# A minibinder for the helix, loop and sheet surface of a monooxygenase

The surface covered by this binder ran along a helical stretch of the target, through the loop that followed it, and onto neighbouring β-strands. The target was an antibiotic biosynthesis monooxygenase from Erysipelothrix, and the binder was a 72-residue miniprotein that met it mainly with its own strands.

Target sequence: MLHKYKEIKRFEVTKDYSQIHMTNFMENSIVKGLPGFESIEMGLNSSNPDYDLVVISFTWESKEAFMNFKKSDAHLQSHKKRTPNPKILKYSATHFEVTDEWSQ

Starting binder sequence: EEIEVNPEDVDAILEYVKENPDLIGKRGEVTIDEEKFKEAFEAKLFRLDGIFYELIAWKEDGEYYFSVFDAQ

The two are predicted to dock like this:
Amino acid sequence: MLHKYKEIKRFEVTKDYSQIHMTNFMENSIVKGLPGFESIEMGLNSSNPDYDLVVISFTWESKEAFMNFKKSDAHLQSHKKRTPNPKILKYSATHFEVTDEWSQ
Amino acid sequence: EEIEVNPEDVDAILEYVKENPDLIGKRGEVTIDEEKFKEAFEAKLFRLDGIFYELIAWKEDGEYYFSVFDAQ
């Protein structure tokens, strides 16, 4: 049985940047329609007075689908930026195999 | 543009890229100790000059590759 695979990106951004970041990320994302891509979600938490937290969650049909995307020329070309973005204060990402789920 | 480097492991690829930032946005081949590259795919996050980057490294068809790109 293939397990779904997720990548979660976490951005802490300046207070004036969260809507711009979310809009730009969604517009620039190339994942839609790729083999094994399932969904993308975005979330925002503005409760901290010093930054906004933007969380972006990708779901892939399998680890292989995720890895094929990460290795692809299309992914590399979409990420060839070299200029600093001072509005992005912190970044982290994690990816993992989904081993259990429940929903109602 | 392909380059050839001889790192011991994925962390050594990362250190080489930090010393050679022209590799950012590019893909390359590596010669690496197979004993130290046990996963078929590895990913490392790093920050350089205020920019967040990701290095991925993978084994394919008996050869080892890496790619480095901005993470935003």

At the outset, binder Phe41, Glu54, Ile56, Trp58 and Glu60 gathered around Lys70 and Lys71 in the target's helical stretch. Binder Phe69 and Asp70 met target His79, binder Ile51 lay on the target loop from Arg82 to Pro84, and binder Leu45 and Phe52 reached the strand carrying target Tyr91.

All structures and outcomes here were computed, and none has been tested experimentally. Each mutant was made from, and compared with, the best design so far, called the reference. Mutations always refer to the binder.

## Across the binding face

The first mutant combined R27S, I51E, F52E and A71E and was predicted to bind far worse. Binder Arg27 had formed a salt bridge with target Asp73, while binder Ile51 had covered the target loop and binder Phe52 and Ala71 had rested on target Tyr91. The mutant could not be placed reliably on the target. Burying charged glutamates where nonpolar groups had packed was a plausible cost, although no single mutation could be blamed.

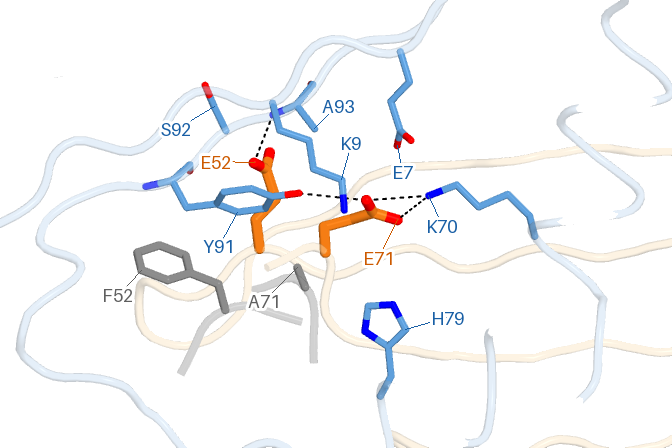
A71E and F52E, with old side chains in gray, new ones in orange, and target residues including Lys9, His79 and Tyr91 in blue. The close-ups each come from a single predicted structure, whose polar contacts are dashed; some don't hold up in repeat predictions, and the text doesn't count them.

With V68A, computed binding went up, and this mutant became the reference. Both valine and alanine, in the binder's fifth strand, only grazed target Leu76. Elsewhere, binder Phe41 gained contact with target Phe66, and binder Arg27 lost a hydrogen bond to the backbone of target Ser72. The smaller side chain may have let the sheet settle differently, but its own contacts did not explain the gain.

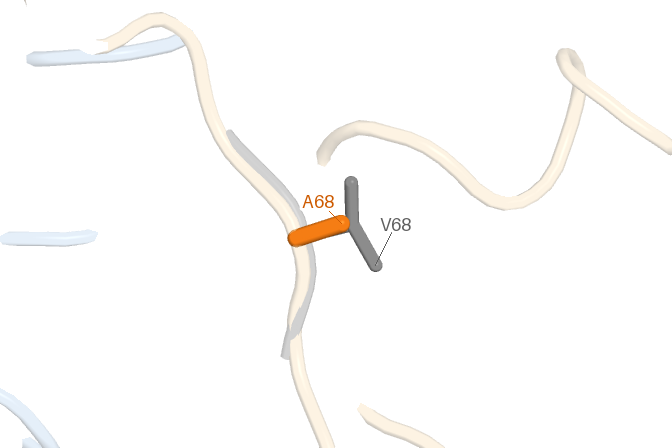
V68A, with no target residue near enough to be drawn.

D70E lowered computed binding. Binder Asp70, also in the fifth strand, had packed against target His79 and used its side chain to hydrogen-bond to that histidine and to the backbone of target Lys81. Glutamate retained only the bonds from its own backbone to His79. Since the charge was unchanged, the extra methylene probably moved the carboxylate away from its partners without supplying anything in exchange.

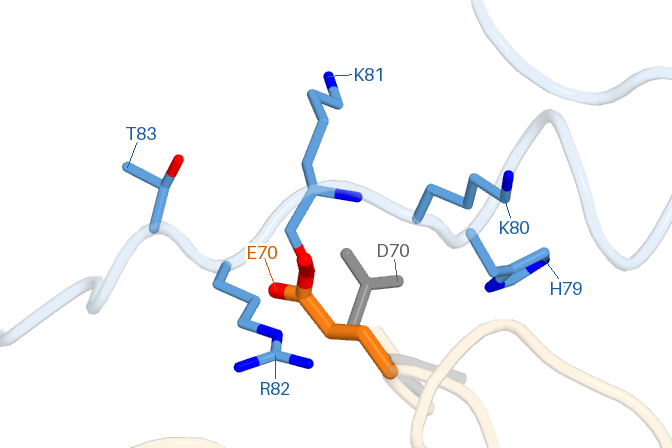
D70E beside target residues His79 to Thr83.

## The rim of the helical stretch

The G25Y mutant was predicted to bind far worse. Binder Gly25, in the second strand, had lain just within reach of target Leu76 and Lys80, and with tyrosine there no dependable binding arrangement emerged. The ring may have lacked room, or the backbone may have needed the conformational freedom of glycine.

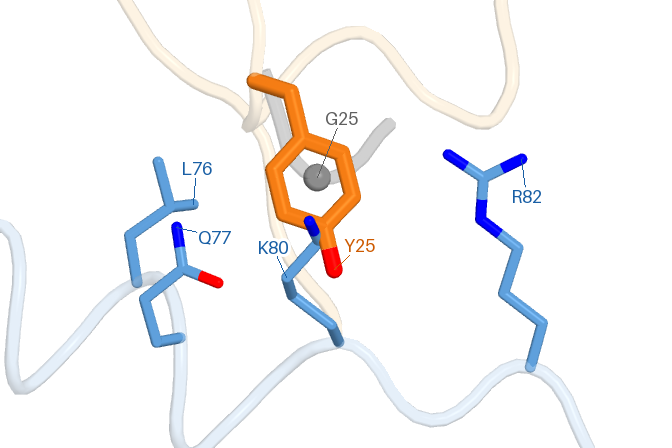
G25Y laid onto the reference pose, near target Leu76, Gln77, Lys80 and Arg82.

Together, I24P, E39I and F41L sent computed binding sharply down. Binder Ile24 had contacted target Arg82 through packing and a backbone hydrogen bond, binder Glu39 had brushed target Lys63, and binder Phe41 had lain against target Phe66, Met67 and Lys70. The mutant's position was uncertain. Proline could have distorted its loop, and leucine could have covered the helix less fully than a ring.

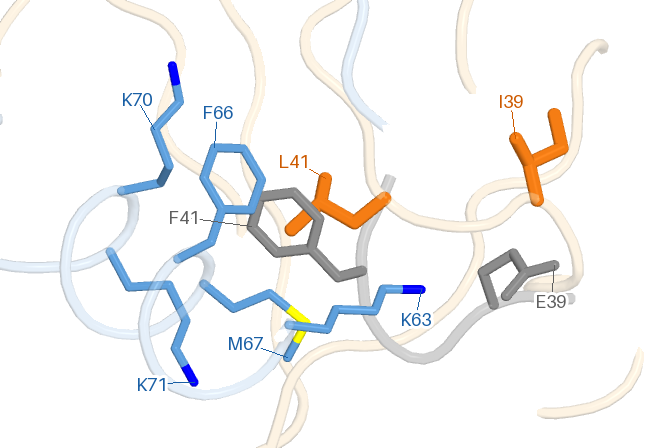
F41L and E39I laid onto the reference pose, with target Lys63, Phe66, Met67, Lys70 and Lys71.

## Target His79, the adjoining loop and their flanks

A mutant carrying K26V, D49I, F69Y and D70Q was predicted to bind much worse. Binder Lys26 and Asp49 had been marginal to the interface, whereas Phe69 had packed against target His75, Leu76 and His79, next to the hydrogen bonds of binder Asp70. With no trustworthy model of the new complex, the cause remained unresolved.

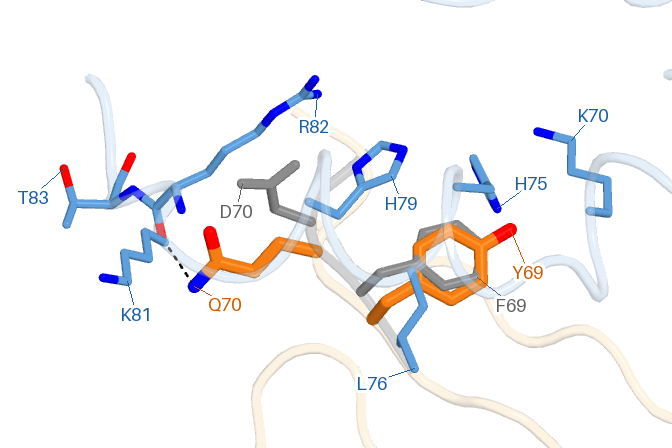
D70Q and F69Y among target residues including His75, Leu76, His79 and Arg82.

Computed binding went down with K26M, I51Y and F52W. Binder Met26, like the lysine, scarcely reached target Leu76, and binder Tyr51 covered the same loop residues as isoleucine. Binder Phe52 had spanned target Ile88 to Tyr91, but tryptophan touched only Tyr91. Although the binder's last two residues gained contacts with that tyrosine, the larger rings may have fitted this part of the fourth strand poorly.

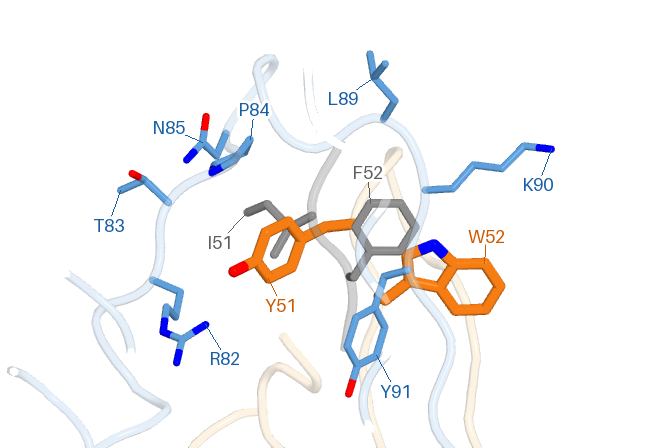
I51Y and F52W, with target Arg82 to Asn85 and Leu89 to Tyr91.

The combination F41R, I51H and D70T caused a large fall in computed binding. Nonpolar side chains that had covered target Met67 and Pro84 gave way to charged or polar ones, and the aspartate beside target His79 was removed. No reliable pose remained. Lost hydrophobic packing was a reasonable explanation, though the effects could not be separated.

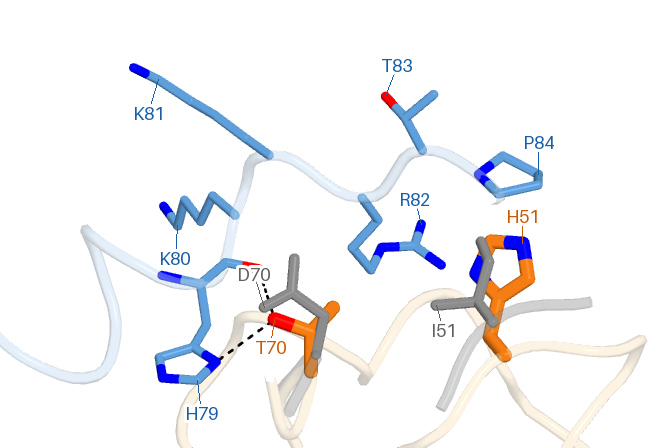
D70T and I51H alongside target His79 to Pro84.

With I51A, F52V, W58Y and D70Q, the design was predicted to bind worse. Binder Ala51 retained only target Pro84, binder Val52 retained only target Tyr91, and binder Tyr58 lay on target Lys71 as tryptophan had. Binder Gln70 kept a backbone bond to target His79 but turned its side chain toward target Arg82. The salt bridge from binder Arg27 to target Asp73 also disappeared. The new contacts apparently did not repay the combined losses.

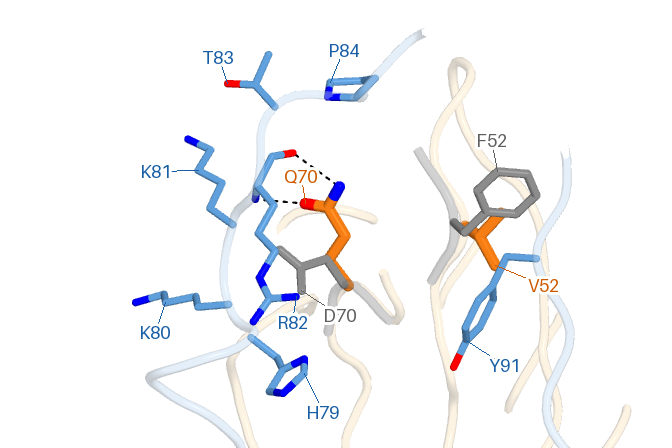
D70Q and F52V, with target His79 to Pro84 and Tyr91.

D22R, R27N and W58V reduced computed binding greatly, leaving no well-defined complex. Binder Asp22 had been near target Arg82, so arginine there may have met repulsion. Asparagine lacked the charge and reach with which binder Arg27 had engaged target Asp73, and valine offered target Lys71 much less surface than binder Trp58 had. Any of these could have contributed.

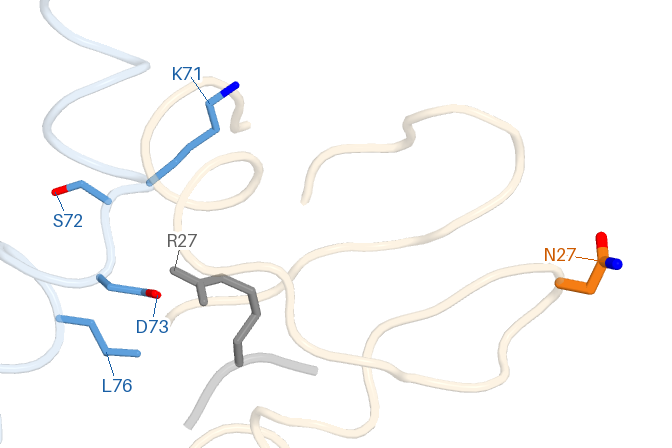
R27N laid onto the reference pose, near target Lys71, Ser72, Asp73 and Leu76.

On its own, E39I was predicted to bind worse. Glu39, in a binder loop, had made glancing contact with target Lys63, while isoleucine found no steady partner. Binder Phe41 also lost target Phe66, and binder Asp70 and Ala71 lost hydrogen bonds to target His79 and Lys9, respectively. A branched, nonpolar residue may have altered this loop and shifted the binder's seating.

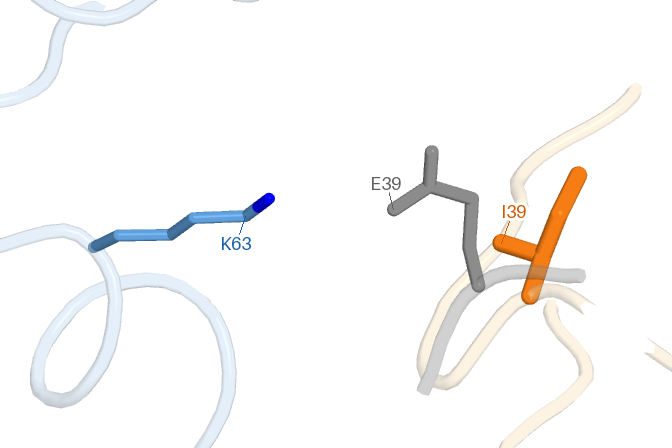
E39I near target Lys63.

The mutant with I51V, F52V, F69Y and D70L was predicted to bind better and became the reference. Binder Val51 and Val52 touched only target Pro84 and Tyr91, respectively, and binder Tyr69 preserved the ring packing on target His75, Leu76 and His79. Binder Leu70 gave up most of aspartate's hydrogen bonding, keeping a backbone bond to target His79, but packed along target Arg82, Thr83 and Pro84. Binder Gln72 gained contacts with target Arg82 and Tyr91, while some contacts around the helical stretch were lost, including the salt bridge to target Asp73.

Leucine seemed to take over loop surface once covered by binder Ile51, although no mutation was isolated. F52V and F69Y had each appeared in a poorer mutant, which showed why a group's outcome should not be assigned to every member.

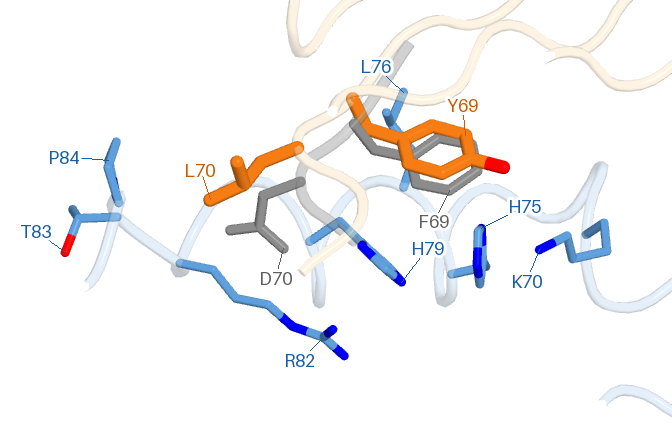
D70L and F69Y with target residues including His75, Leu76, His79 and Arg82 to Pro84.

## Behind the binding face

P7A raised computed binding and was carried forward. Neither residue at this position in the binder's first strand made steady contact with the target, so contacts offered no explanation. Alanine restores the backbone NH that proline lacks and may have favored a more regular strand.

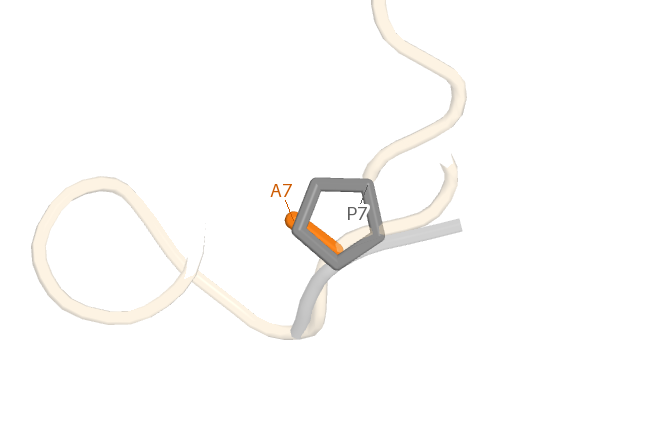
P7A, with no target residue close enough to show.

E1G, I13L and E29L together were predicted to bind better, giving a new reference. They lay at the binder's N terminus, in its first helix and in its second strand, and none engaged the target before or after. An effect on the binder's own fold was possible, but the contacts did not reveal one.

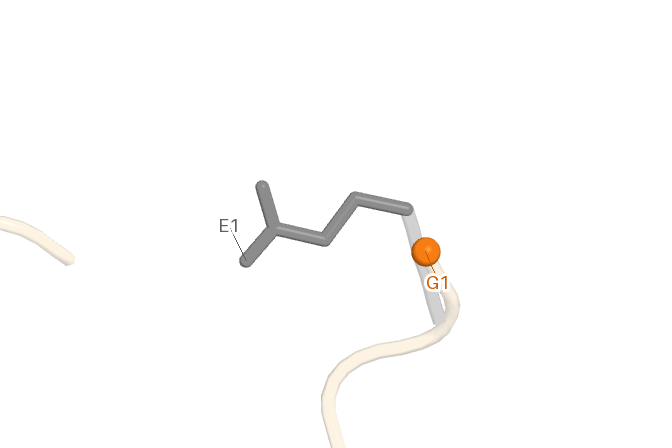
E1G, with no target residue in drawing range.

K44R left computed binding about the same, and the reference kept lysine. Both side chains were positively charged, and neither made lasting contact with the target from this site in the binder's third strand.

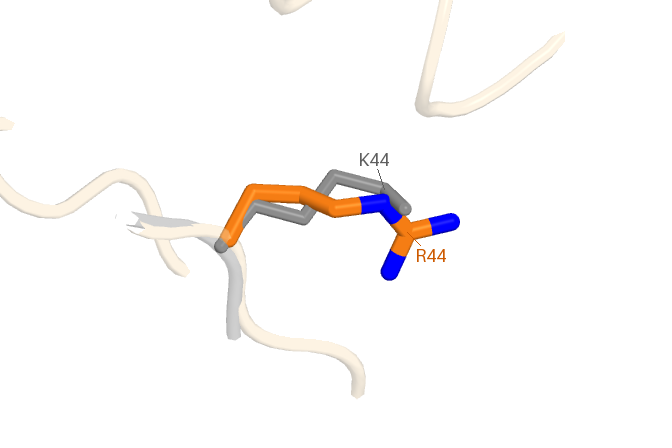
K44R, with no target residue near enough to appear.

## The binder's sheet and a bordering loop

When A43R, I56V, S67A and L70V were combined, computed binding dropped steeply. Binder Ala43 had hardly reached target His95, whereas arginine packed and hydrogen-bonded there and formed a salt bridge with target Glu7. However, it also approached the like charge of target Lys70. Binder Val56 largely lost the packing on target Lys70 and Lys71, binder Ala67 drew away from target Leu76, and binder Val70 no longer reached target Thr83 or Pro84. Thinner packing, perhaps with charge repulsion, probably outweighed the new polar contacts.

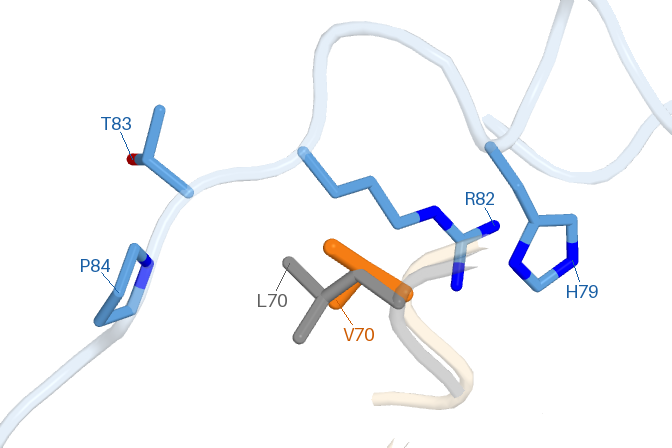
L70V with target His79, Arg82, Thr83 and Pro84.

The E39D mutant was predicted to bind about as well as the reference and was not kept. The shorter side chain lost the faint contact with target Lys63. Set beside E39I, this suggested that a polar or acidic residue in the binder loop mattered more than that contact.

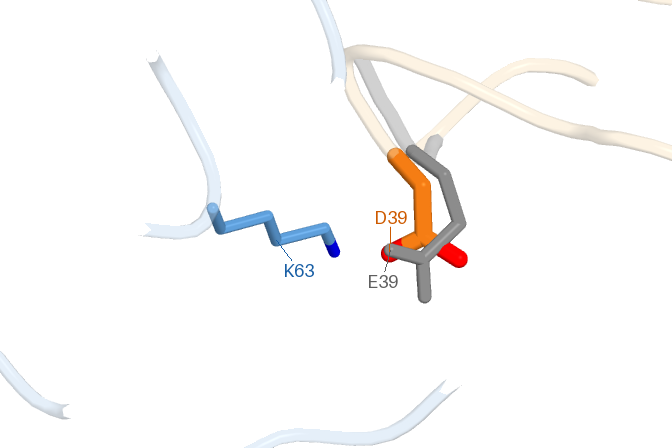
E39D near target Lys63.

With A40N, computed binding was essentially unchanged, and the reference stood. Alanine in this binder loop had no steady partner, and asparagine only skimmed target Met67, apparently too lightly to matter.

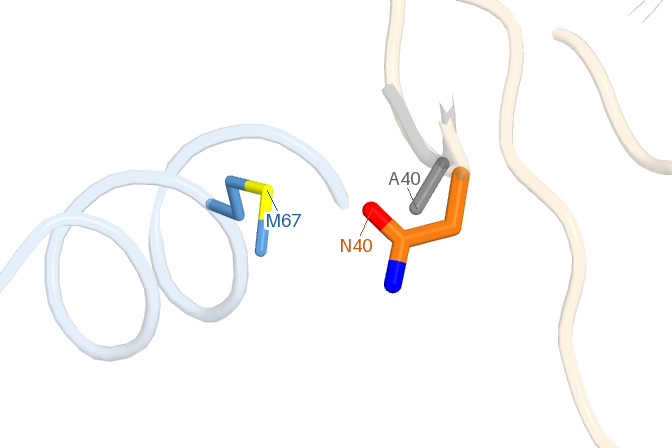
A40N near target Met67.

## The interface as a whole

The best design carried E1G, P7A, I13L, E29L, I51V, F52V, V68A, F69Y and D70L. It was predicted to bind far better than the starting design, and its interface was modelled with confidence.

Final binder sequence: GEIEVNAEDVDALLEYVKENPDLIGKRGLVTIDEEKFKEAFEAKLFRLDGVVYELIAWKEDGEYYFSAYLAQ

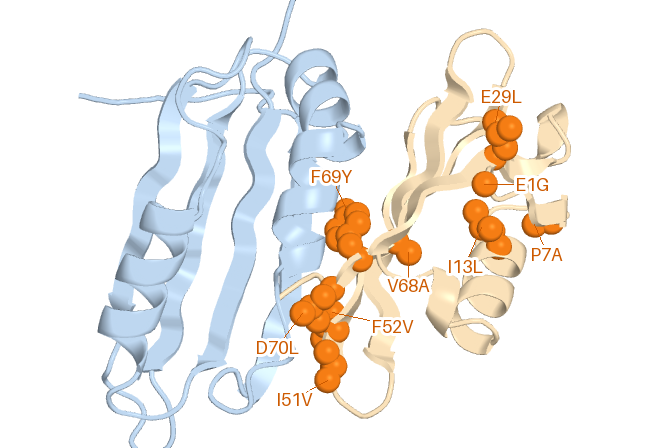
The whole final complex, with the target in pale blue, the binder in pale orange and side chains that differ from the start as orange spheres.

Along the target's helical stretch, the predictions favored keeping substantial nonpolar side chains: binder Phe41 against target Phe66, Met67 and Lys70, and binder Ile56 and Trp58 over the target's Lys70 and Lys71 pair. Binder Glu54 and Glu60 matched the charges of those lysines, and the long side chain of binder Arg27 reached the backbone of target Lys71 and Ser72. These residues were changed only in groups or not at all, so their individual importance remained an inference.

Around target His79 and the loop, the favored combination was an aromatic ring at binder position 69, leucine at 70 and compact valines at 51 and 52. Binder Ser67 rested on target Leu76, and binder Leu45, Val52, Ala71 and Gln72 surrounded target Tyr91. Away from the main contacts, the predictions preferred alanine at binder positions 7 and 68 and an acidic residue at 39. They disfavored a bulky ring at 25 and glutamate at 70, as well as combinations that put charges at packing positions, enlarged both 51 and 52, or trimmed 56, 67 and 70 together.